# Substitutions in a minibinder for a Sphingomonas head-tail adaptor protein

A glutamate stands out on a loop of the head-tail adaptor protein from Sphingomonas sp. Leaf67, with a valine between it and an aspartate. This acidic loop and a largely nonpolar helix near the target's N-terminus face two helices of a 65-residue minibinder. Every structure and outcome here is a model's prediction, and none comes from an experiment.

Target sequence: MDPFAMAIDAQYRAPGSVAADYWAGGGTLPPVPVRIIRSRPDRIERFAGFQIDVRTETFEVRRSEVAQPVIGDLIAVGDERFEVLIEPQIDVEGLSWIMLAEPRA

Starting binder: SLEEIYSFLDFLQETFKLVLKAYSEMVKESDDERKVRQYRKRMIRLMDVLDYIEEMKEKIEELMQ

Backbone model:
């Protein structure tokens, strides 16, 4: 039993996470329900993409829920829709994907 | 049982406090700015999880009266 993996899973069950639907395969596959953590991009994340829409957000999803996220994947949180803009990055522990996504109408 | 759930929450609480300390040491040892940012985010979120666990334990204590 890996205590770091347990701690990550607990974060995705806590009130700081939200339910979402995820369209993998560049948005071409059927949606699956996932748990995500959303946040503002910090200054370092926005440095490389300063021309990006100000409403762009960082999303995190467990690798166990989305194995291979790619550019063009879609995320729906309630009425909000987002598209993954750049190559998703795996986190330092290899357990969560970190994605930068911009709103879609 | 409520007692078993409470015991499990105690176990998680102790385990996650050790993970929090481990993240704190990783922050001190790393010179990779990206890794440090991720560790700090993990620490903040884990502290919120610990607060949530404490809230659940308080509710269970009320039910066990």
């Amino acid at each position: 039993m890996d205590p770091f993996a347990m701690a990550i899973d607990a974060q995705y069950r806590a009130p700081g996470s939200v339910a979402a639907d995820y369209w993998a395969g560049g948005g071409t596959l059927p949606p699956v329900p996932v748990r995500i953590i959303r946040s503002r991009p910090d200054r370092i994340e926005r440095f490389a993409g300063f021309q990006i829409d100000v409403r762009t957000e960082t999303f995190e999803v467990r690798r166990s829920e989305v194995a291979q996220p790619v550019i063009g994947d879609l995320i729906a949180v309630g009425d909000e829709r987002f598209e993954v803009l750049i190559e998703p990055q795996i986190d330092v522990e290899g357990l969560s994907w970190i994605m930068l996504a911009e709103p879609r109408a | 049982s409520l007692e078993e759930i409470y015991s499990f929450l105690d176990f998680l609480q102790e385990t996650f406090k050790l993970v929090l300390k481990a993240y704190s040491e990783m922050v001190k040892e790393s010179d990779d700015e990206r890794k440090v940012r991720q560790y700090r985010k993990r620490m903040i979120r884990l502290m919120d999880v610990l607060d949530y666990i404490e809230e659940m334990k308080e509710k269970i204590e009320e039910l066990m009266q």

Each design is made from the template, the best binder so far, and compared with it. Substitutions are always in the binder and carry forward only when a design becomes the template.

## Design 1: tyrosine 23 to valine, arginine 42 to tyrosine

Binder Tyr23 touches target Phe4 and hydrogen-bonds to Glu93, while binder Arg42 touches target Ile8 and forms salt bridges with Asp91 and Glu93. The predicted effect on binding is strongly unfavorable. No reliable pose emerges, plausibly because both substitutions remove partners of the acidic loop.

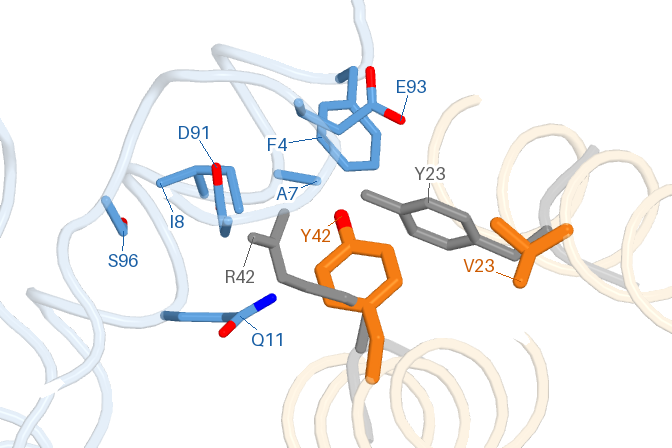
Tyrosine 23 to valine and arginine 42 to tyrosine, with old side chains gray, new ones orange, and target residues including Phe4, Asp91 and Glu93 blue. These views use one predicted model apiece and draw its polar contacts as dashes; a bond that most other predictions lack is treated as absent in the text.

## Design 2: lysine 35 to methionine, arginine 42 to asparagine

Binder Lys35 rests on target Val92, and binder Arg42 pairs with the acidic loop. These substitutions likely leave complex formation about the same. Met35 keeps the valine contact, while Asn42 only grazes the target. A more nonpolar residue at 35 may offset the lost salt bridges.

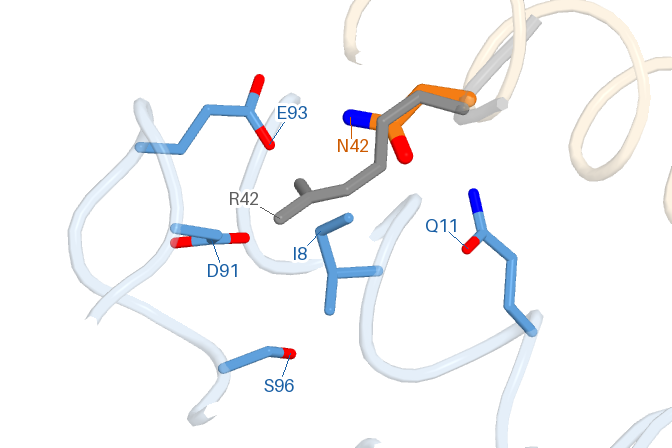
Arginine 42 to asparagine, beside target Ile8, Gln11 and Glu93.

## Design 3: threonine 15 to valine, arginine 37 to serine

Binder Thr15 touches target Pro3, and binder Arg37 pairs with target Asp42 and touches Ile44. With these substitutions the modelled complex strengthens, and this design becomes the template. Val15 stays on Pro3 and Ser37 hydrogen-bonds to Asp42. New salt bridges join binder Glu33 to target Arg43 and binder Lys41 to target Asp42. Valine may suit the nonpolar proline ring, or serine may free room for its charged neighbours.

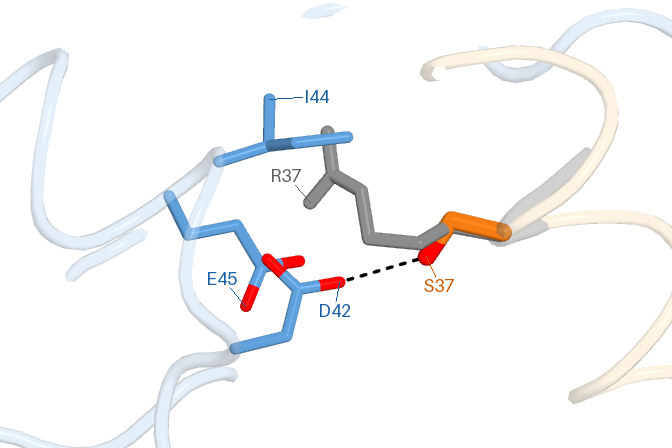
Arginine 37 to serine, beside target Asp42, Ile44 and Glu45.

## Design 4: serine 37 to lysine, arginine 42 to valine

Binder Ser37 hydrogen-bonds to target Asp42, and binder Arg42 pairs with target Glu60, Asp91 and Glu93. Affinity is estimated to be far lower than the template's. The binder cannot be placed with confidence, perhaps because valine leaves those carboxylates short of a countercharge.

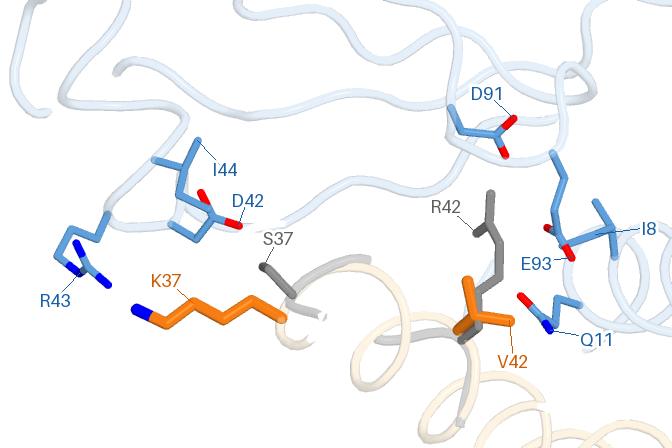
Serine 37 to lysine and arginine 42 to valine, laid onto the template's pose near target Asp42, Asp91 and Glu93.

## Design 5: tyrosine 6 to tryptophan, lysine 35 to isoleucine

Binder Tyr6 has no lasting target contact, and binder Lys35 lies against target Val92. Following these substitutions, predicted binding is enhanced, and both enter the template. Trp6 also makes no lasting contact, so the likelier cause is nonpolar Ile35 against Val92. Binder Val19 gains target Ala7, and binder Tyr39 takes over from Tyr23 in touching target Glu93.

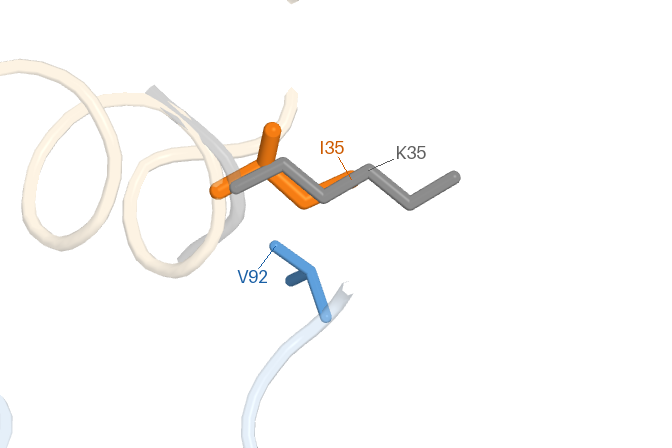
Lysine 35 to isoleucine, beside target Val92.

## Design 6: phenylalanine 16 to proline, leucine 46 to alanine

Binder Phe16 covers target Met6, Ala7 and Ala10, and binder Leu46 also meets Ala7. The computed call on this pair is strongly unfavorable. No dependable pose results. Both substitutions remove nonpolar bulk, and proline probably distorts the first helix.

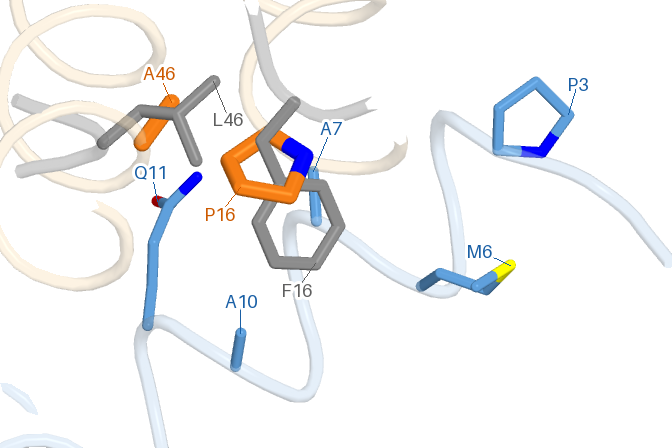
Phenylalanine 16 to proline and leucine 46 to alanine, laid onto the template's pose near target Met6, Ala7 and Ala10.

## Design 7: valine 19 to alanine, isoleucine 35 to tyrosine

Binder Val19 sits among target Pro3, Phe4 and Ala7, and binder Ile35 touches target Val92. The pair likely disfavors complex formation by a wide margin. The binder's placement is uncertain. Alanine may leave a gap, or tyrosine may crowd the loop.

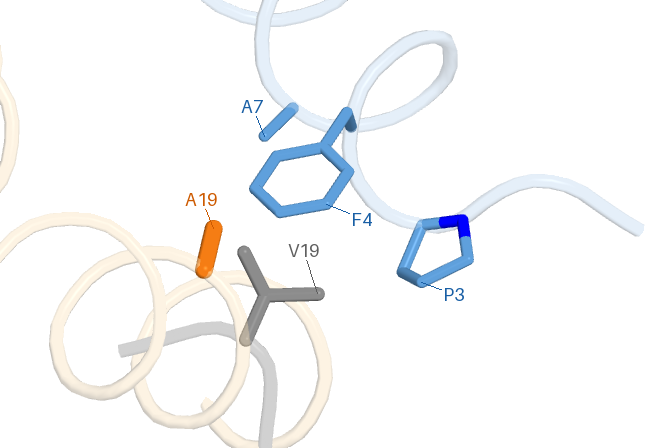
Valine 19 to alanine, beside target Pro3, Phe4 and Ala7.

## Design 8: tyrosine 39 to phenylalanine, lysine 41 to tyrosine

Binder Tyr39 leans on target Val92 and Glu93, and binder Lys41 pairs with target Asp42 and Glu45. Owing to these substitutions, the modelled complex weakens greatly. Phe39 keeps the loop contacts, while Tyr41 turns to hydrogen-bond with target Glu60. The lost salt bridges are the likelier cost.

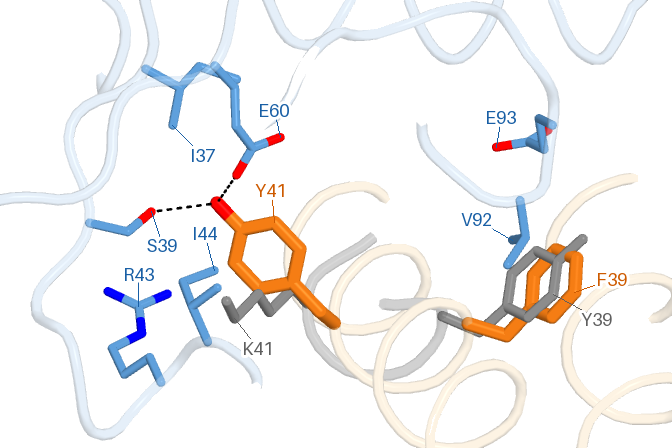
Tyrosine 39 to phenylalanine and lysine 41 to tyrosine, beside target Glu60, Val92 and Glu93.

## Design 9: leucine 46 to alanine

Binder Leu46, which touches target Ala7, now changes alone. Estimated affinity falls far below the template's. Ala46 merely brushes target Gln11, and nearby contacts shift, with binder Val49 leaving target Ala10. Leucine's length seems necessary to fill the space over the small Ala7.

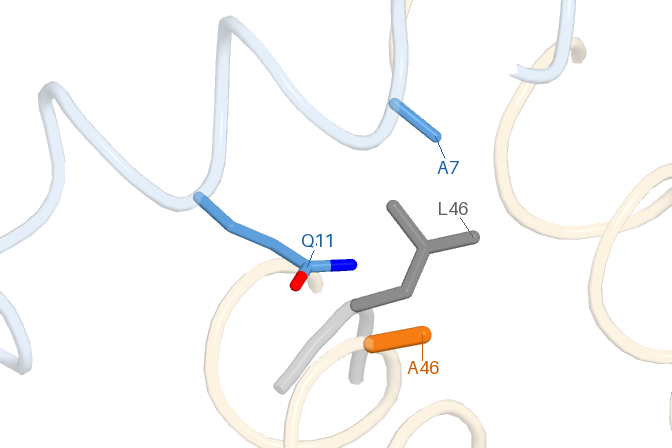
Leucine 46 to alanine, beside target Ala7 and Gln11.

## Design 10: tyrosine 23 to histidine, glutamine 38 to tryptophan

Binder Tyr23 touches target Phe4. Binder Gln38 fits against target Asp91 and Ile98 and hydrogen-bonds to the Val92 backbone. After these substitutions, predicted binding is sharply reduced. No convincing pose remains. Tryptophan may be too large for glutamine's niche, and histidine may cover Phe4 less well.

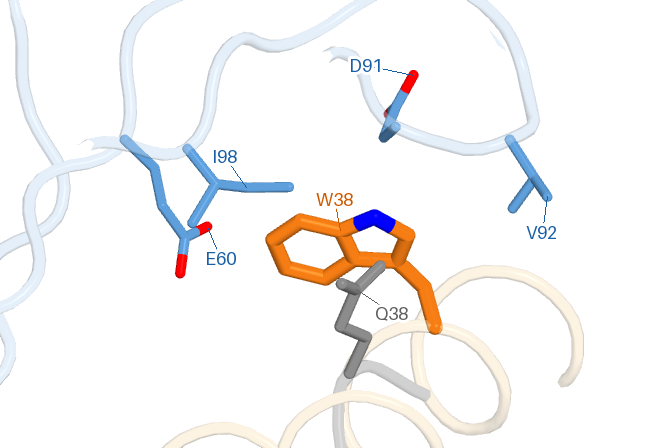
Glutamine 38 to tryptophan, beside target Asp91, Val92 and Ile98.

## Design 11: tyrosine 39 to tryptophan, tyrosine 52 to lysine

Binder Tyr39 contacts target Val92 and Glu93, and binder Tyr52 contacts target Pro15. The prediction for binding is unfavorable. Both new residues keep those partners, though binder Lys41 loses its salt bridge to target Asp42. The contacts do not show which substitution is responsible.

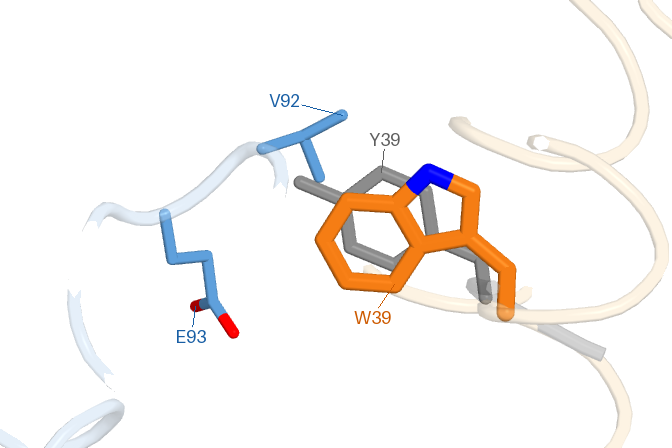
Tyrosine 39 to tryptophan, beside target Val92 and Glu93.

## Design 12: leucine 12 to tryptophan, arginine 42 to threonine

Binder Leu12 skims target Met6, and binder Arg42 bridges target Asp91 and Glu93. Together the substitutions likely disfavor complex formation strongly. Trp12 settles against target Met1 and Met6, but Thr42 loses the acidic loop. The added packing apparently cannot replace the charge pairing, and may itself displace the first helix.

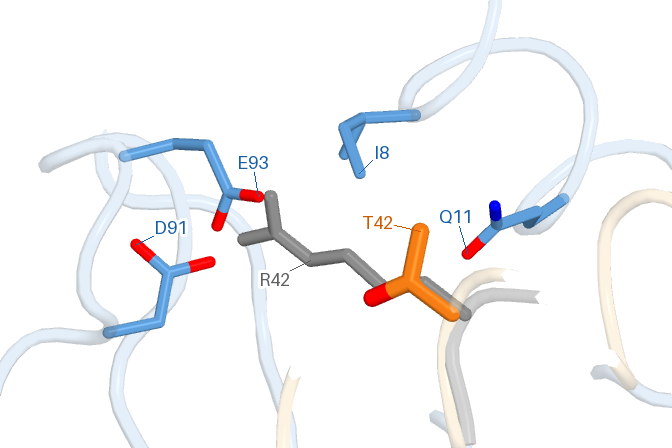
Arginine 42 to threonine, beside target Ile8, Asp91 and Glu93.

## Design 13: tyrosine 39 to arginine, arginine 42 to glutamine

Binder Tyr39 lies on target Val92 and Glu93, and binder Arg42 pairs with the loop's carboxylates. With these substitutions the computed complex weakens. Arg39 forms a salt bridge with Glu93 and Gln42 hydrogen-bonds to target Asp91, but binder Gln38 loses its backbone hydrogen bond. Moving the charge seems to compensate only partly.

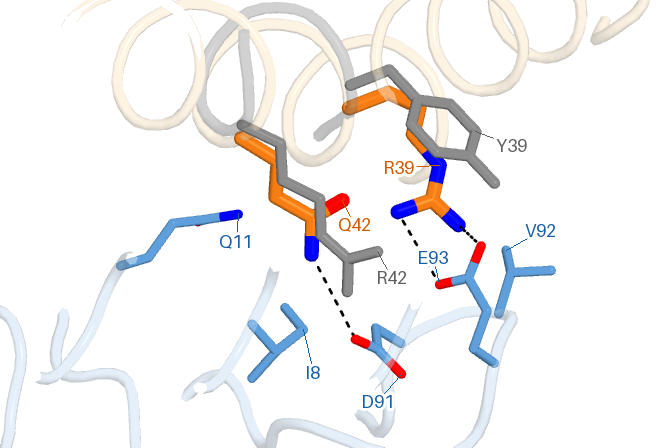
Tyrosine 39 to arginine and arginine 42 to glutamine, beside target Asp91, Val92 and Glu93.

## Design 14: arginine 42 to lysine

Binder Arg42 touches target Ile8 and pairs with Asp91 and Glu93. The lysine variant's affinity is estimated to be higher, making it the template. Lys42 keeps the salt bridges without touching Ile8, and binder Gln38 regains packing against target Val92. The slimmer cation may let the loop sit closer.

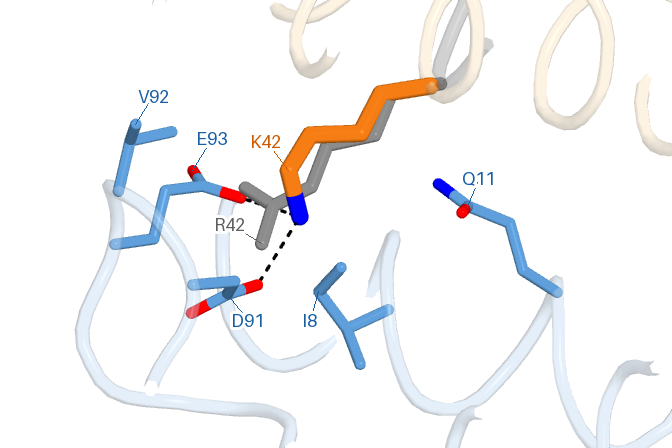
Arginine 42 to lysine, beside target Ile8, Asp91 and Glu93.

## Design 15: lysine 42 to asparagine, arginine 45 to lysine

Binder Lys42 pairs with target Asp91 and Glu93. Binder Arg45 pairs with target Glu60 and touches Gln11 and Ile37. Following these substitutions, expected binding is greatly reduced. Lys45 keeps arginine's partners, whereas Asn42 only hydrogen-bonds to Glu93. Lost charge is a plausible cause, but asparagine is tolerated alongside Met35 in design 2, so Lys45 may contribute.

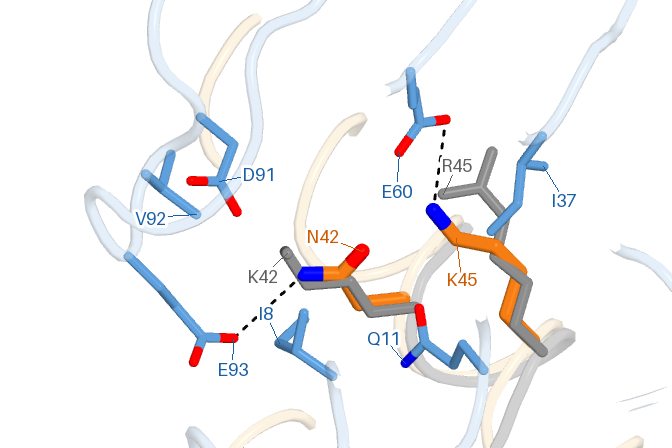
Lysine 42 to asparagine and arginine 45 to lysine, beside target Glu60, Asp91 and Glu93.

## Design 16: isoleucine 35 to lysine, lysine 42 to arginine

Binder Ile35 touches target Val92, and binder Lys42 pairs with the flanking carboxylates. The computed verdict on restoring both starting residues is strongly unfavorable. Those contacts persist, but binder Val19 loses target Ala7 and binder Tyr39 loses target Glu93. Design 14 suggests that arginine explains part of the drop, and a charge beside Val92 may explain the rest.

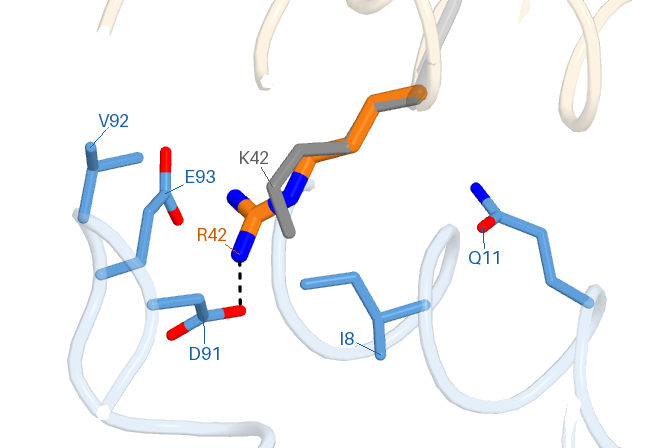
Lysine 42 to arginine, beside target Ile8, Asp91 and Glu93.

## Design 17: glutamate 33 to arginine

Binder Glu33 pairs with target Arg43 and touches Ile44. Reversing its charge likely leaves complex formation about the same. Arg33 hardly reaches Ile44 and the salt bridge disappears, suggesting that this pairing contributes little.

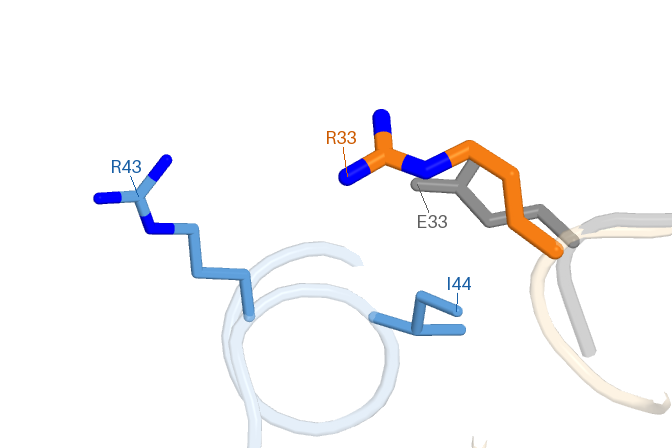
Glutamate 33 to arginine, beside target Arg43 and Ile44.

## Design 18: tyrosine 39 to valine

Binder Tyr39 rests on target Val92 and Glu93. With valine, the modelled complex holds about as well as before. Val39 only grazes Val92, but binder Tyr23 recovers its hydrogen bond to Glu93, which may compensate.

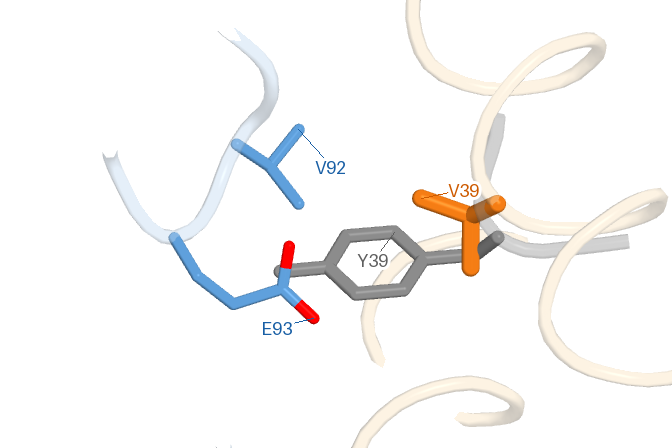
Tyrosine 39 to valine, beside target Val92 and Glu93.

## Design 19: phenylalanine 11 to isoleucine

Binder Phe11 touches target Met1 in the starting design but has no persistent contact in the template. Estimated affinity stays close to the template's. Ile11 has none either, which probably explains the tolerance.

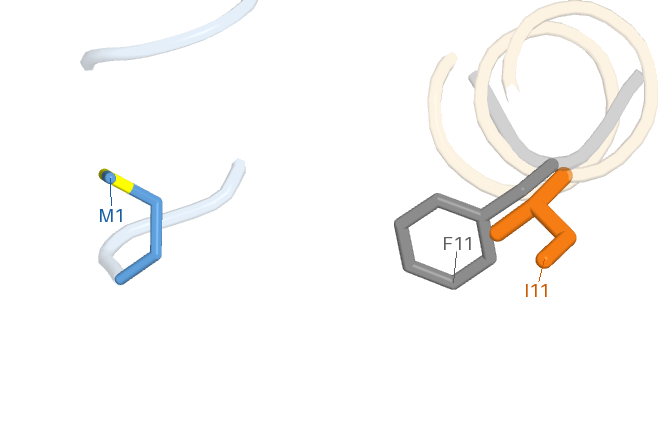
Phenylalanine 11 to isoleucine, with target Met1.

## The substitutions carried forward

Design 14 is the best overall, with a confidently modelled interface and predicted binding far better than at the start. It carries tyrosine 6 to tryptophan, threonine 15 to valine, lysine 35 to isoleucine, arginine 37 to serine and arginine 42 to lysine.

Final binder: SLEEIWSFLDFLQEVFKLVLKAYSEMVKESDDERIVSQYRKKMIRLMDVLDYIEEMKEKIEELMQ

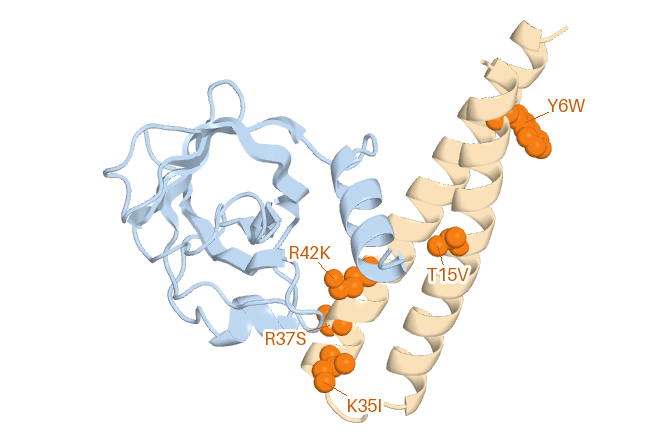
The final complex, with the target pale blue, the binder pale orange, and side chains that differ from the start as orange spheres.

## What this target wants from a binder

The predictions favor positive charge along the binder's second helix: Lys41 for target Asp42 and Glu45, Arg45 for target Glu60, and lysine over arginine at binder position 42 for target Asp91 and Glu93. Around target Val92 they favor a nonpolar residue such as isoleucine at binder position 35, and glutamine at 38 to bond with the loop backbone. A small polar serine at 37 appears to suit target Asp42.

Against the target's N-terminal helix, they favor nonpolar cover from binder Val15, Phe16, Val19, Tyr23 and Leu46. Only the preferences at 42 and 46 are isolated by single substitutions, and the others are inferred from pairs. Binder positions 11, 33 and 39 each tolerate the one substitution tried alone.

The predictions argue against shrinking the nonpolar cover, placing proline in the first helix, putting large aromatics at 38 or 41, and removing the positive charges that face the target's carboxylates.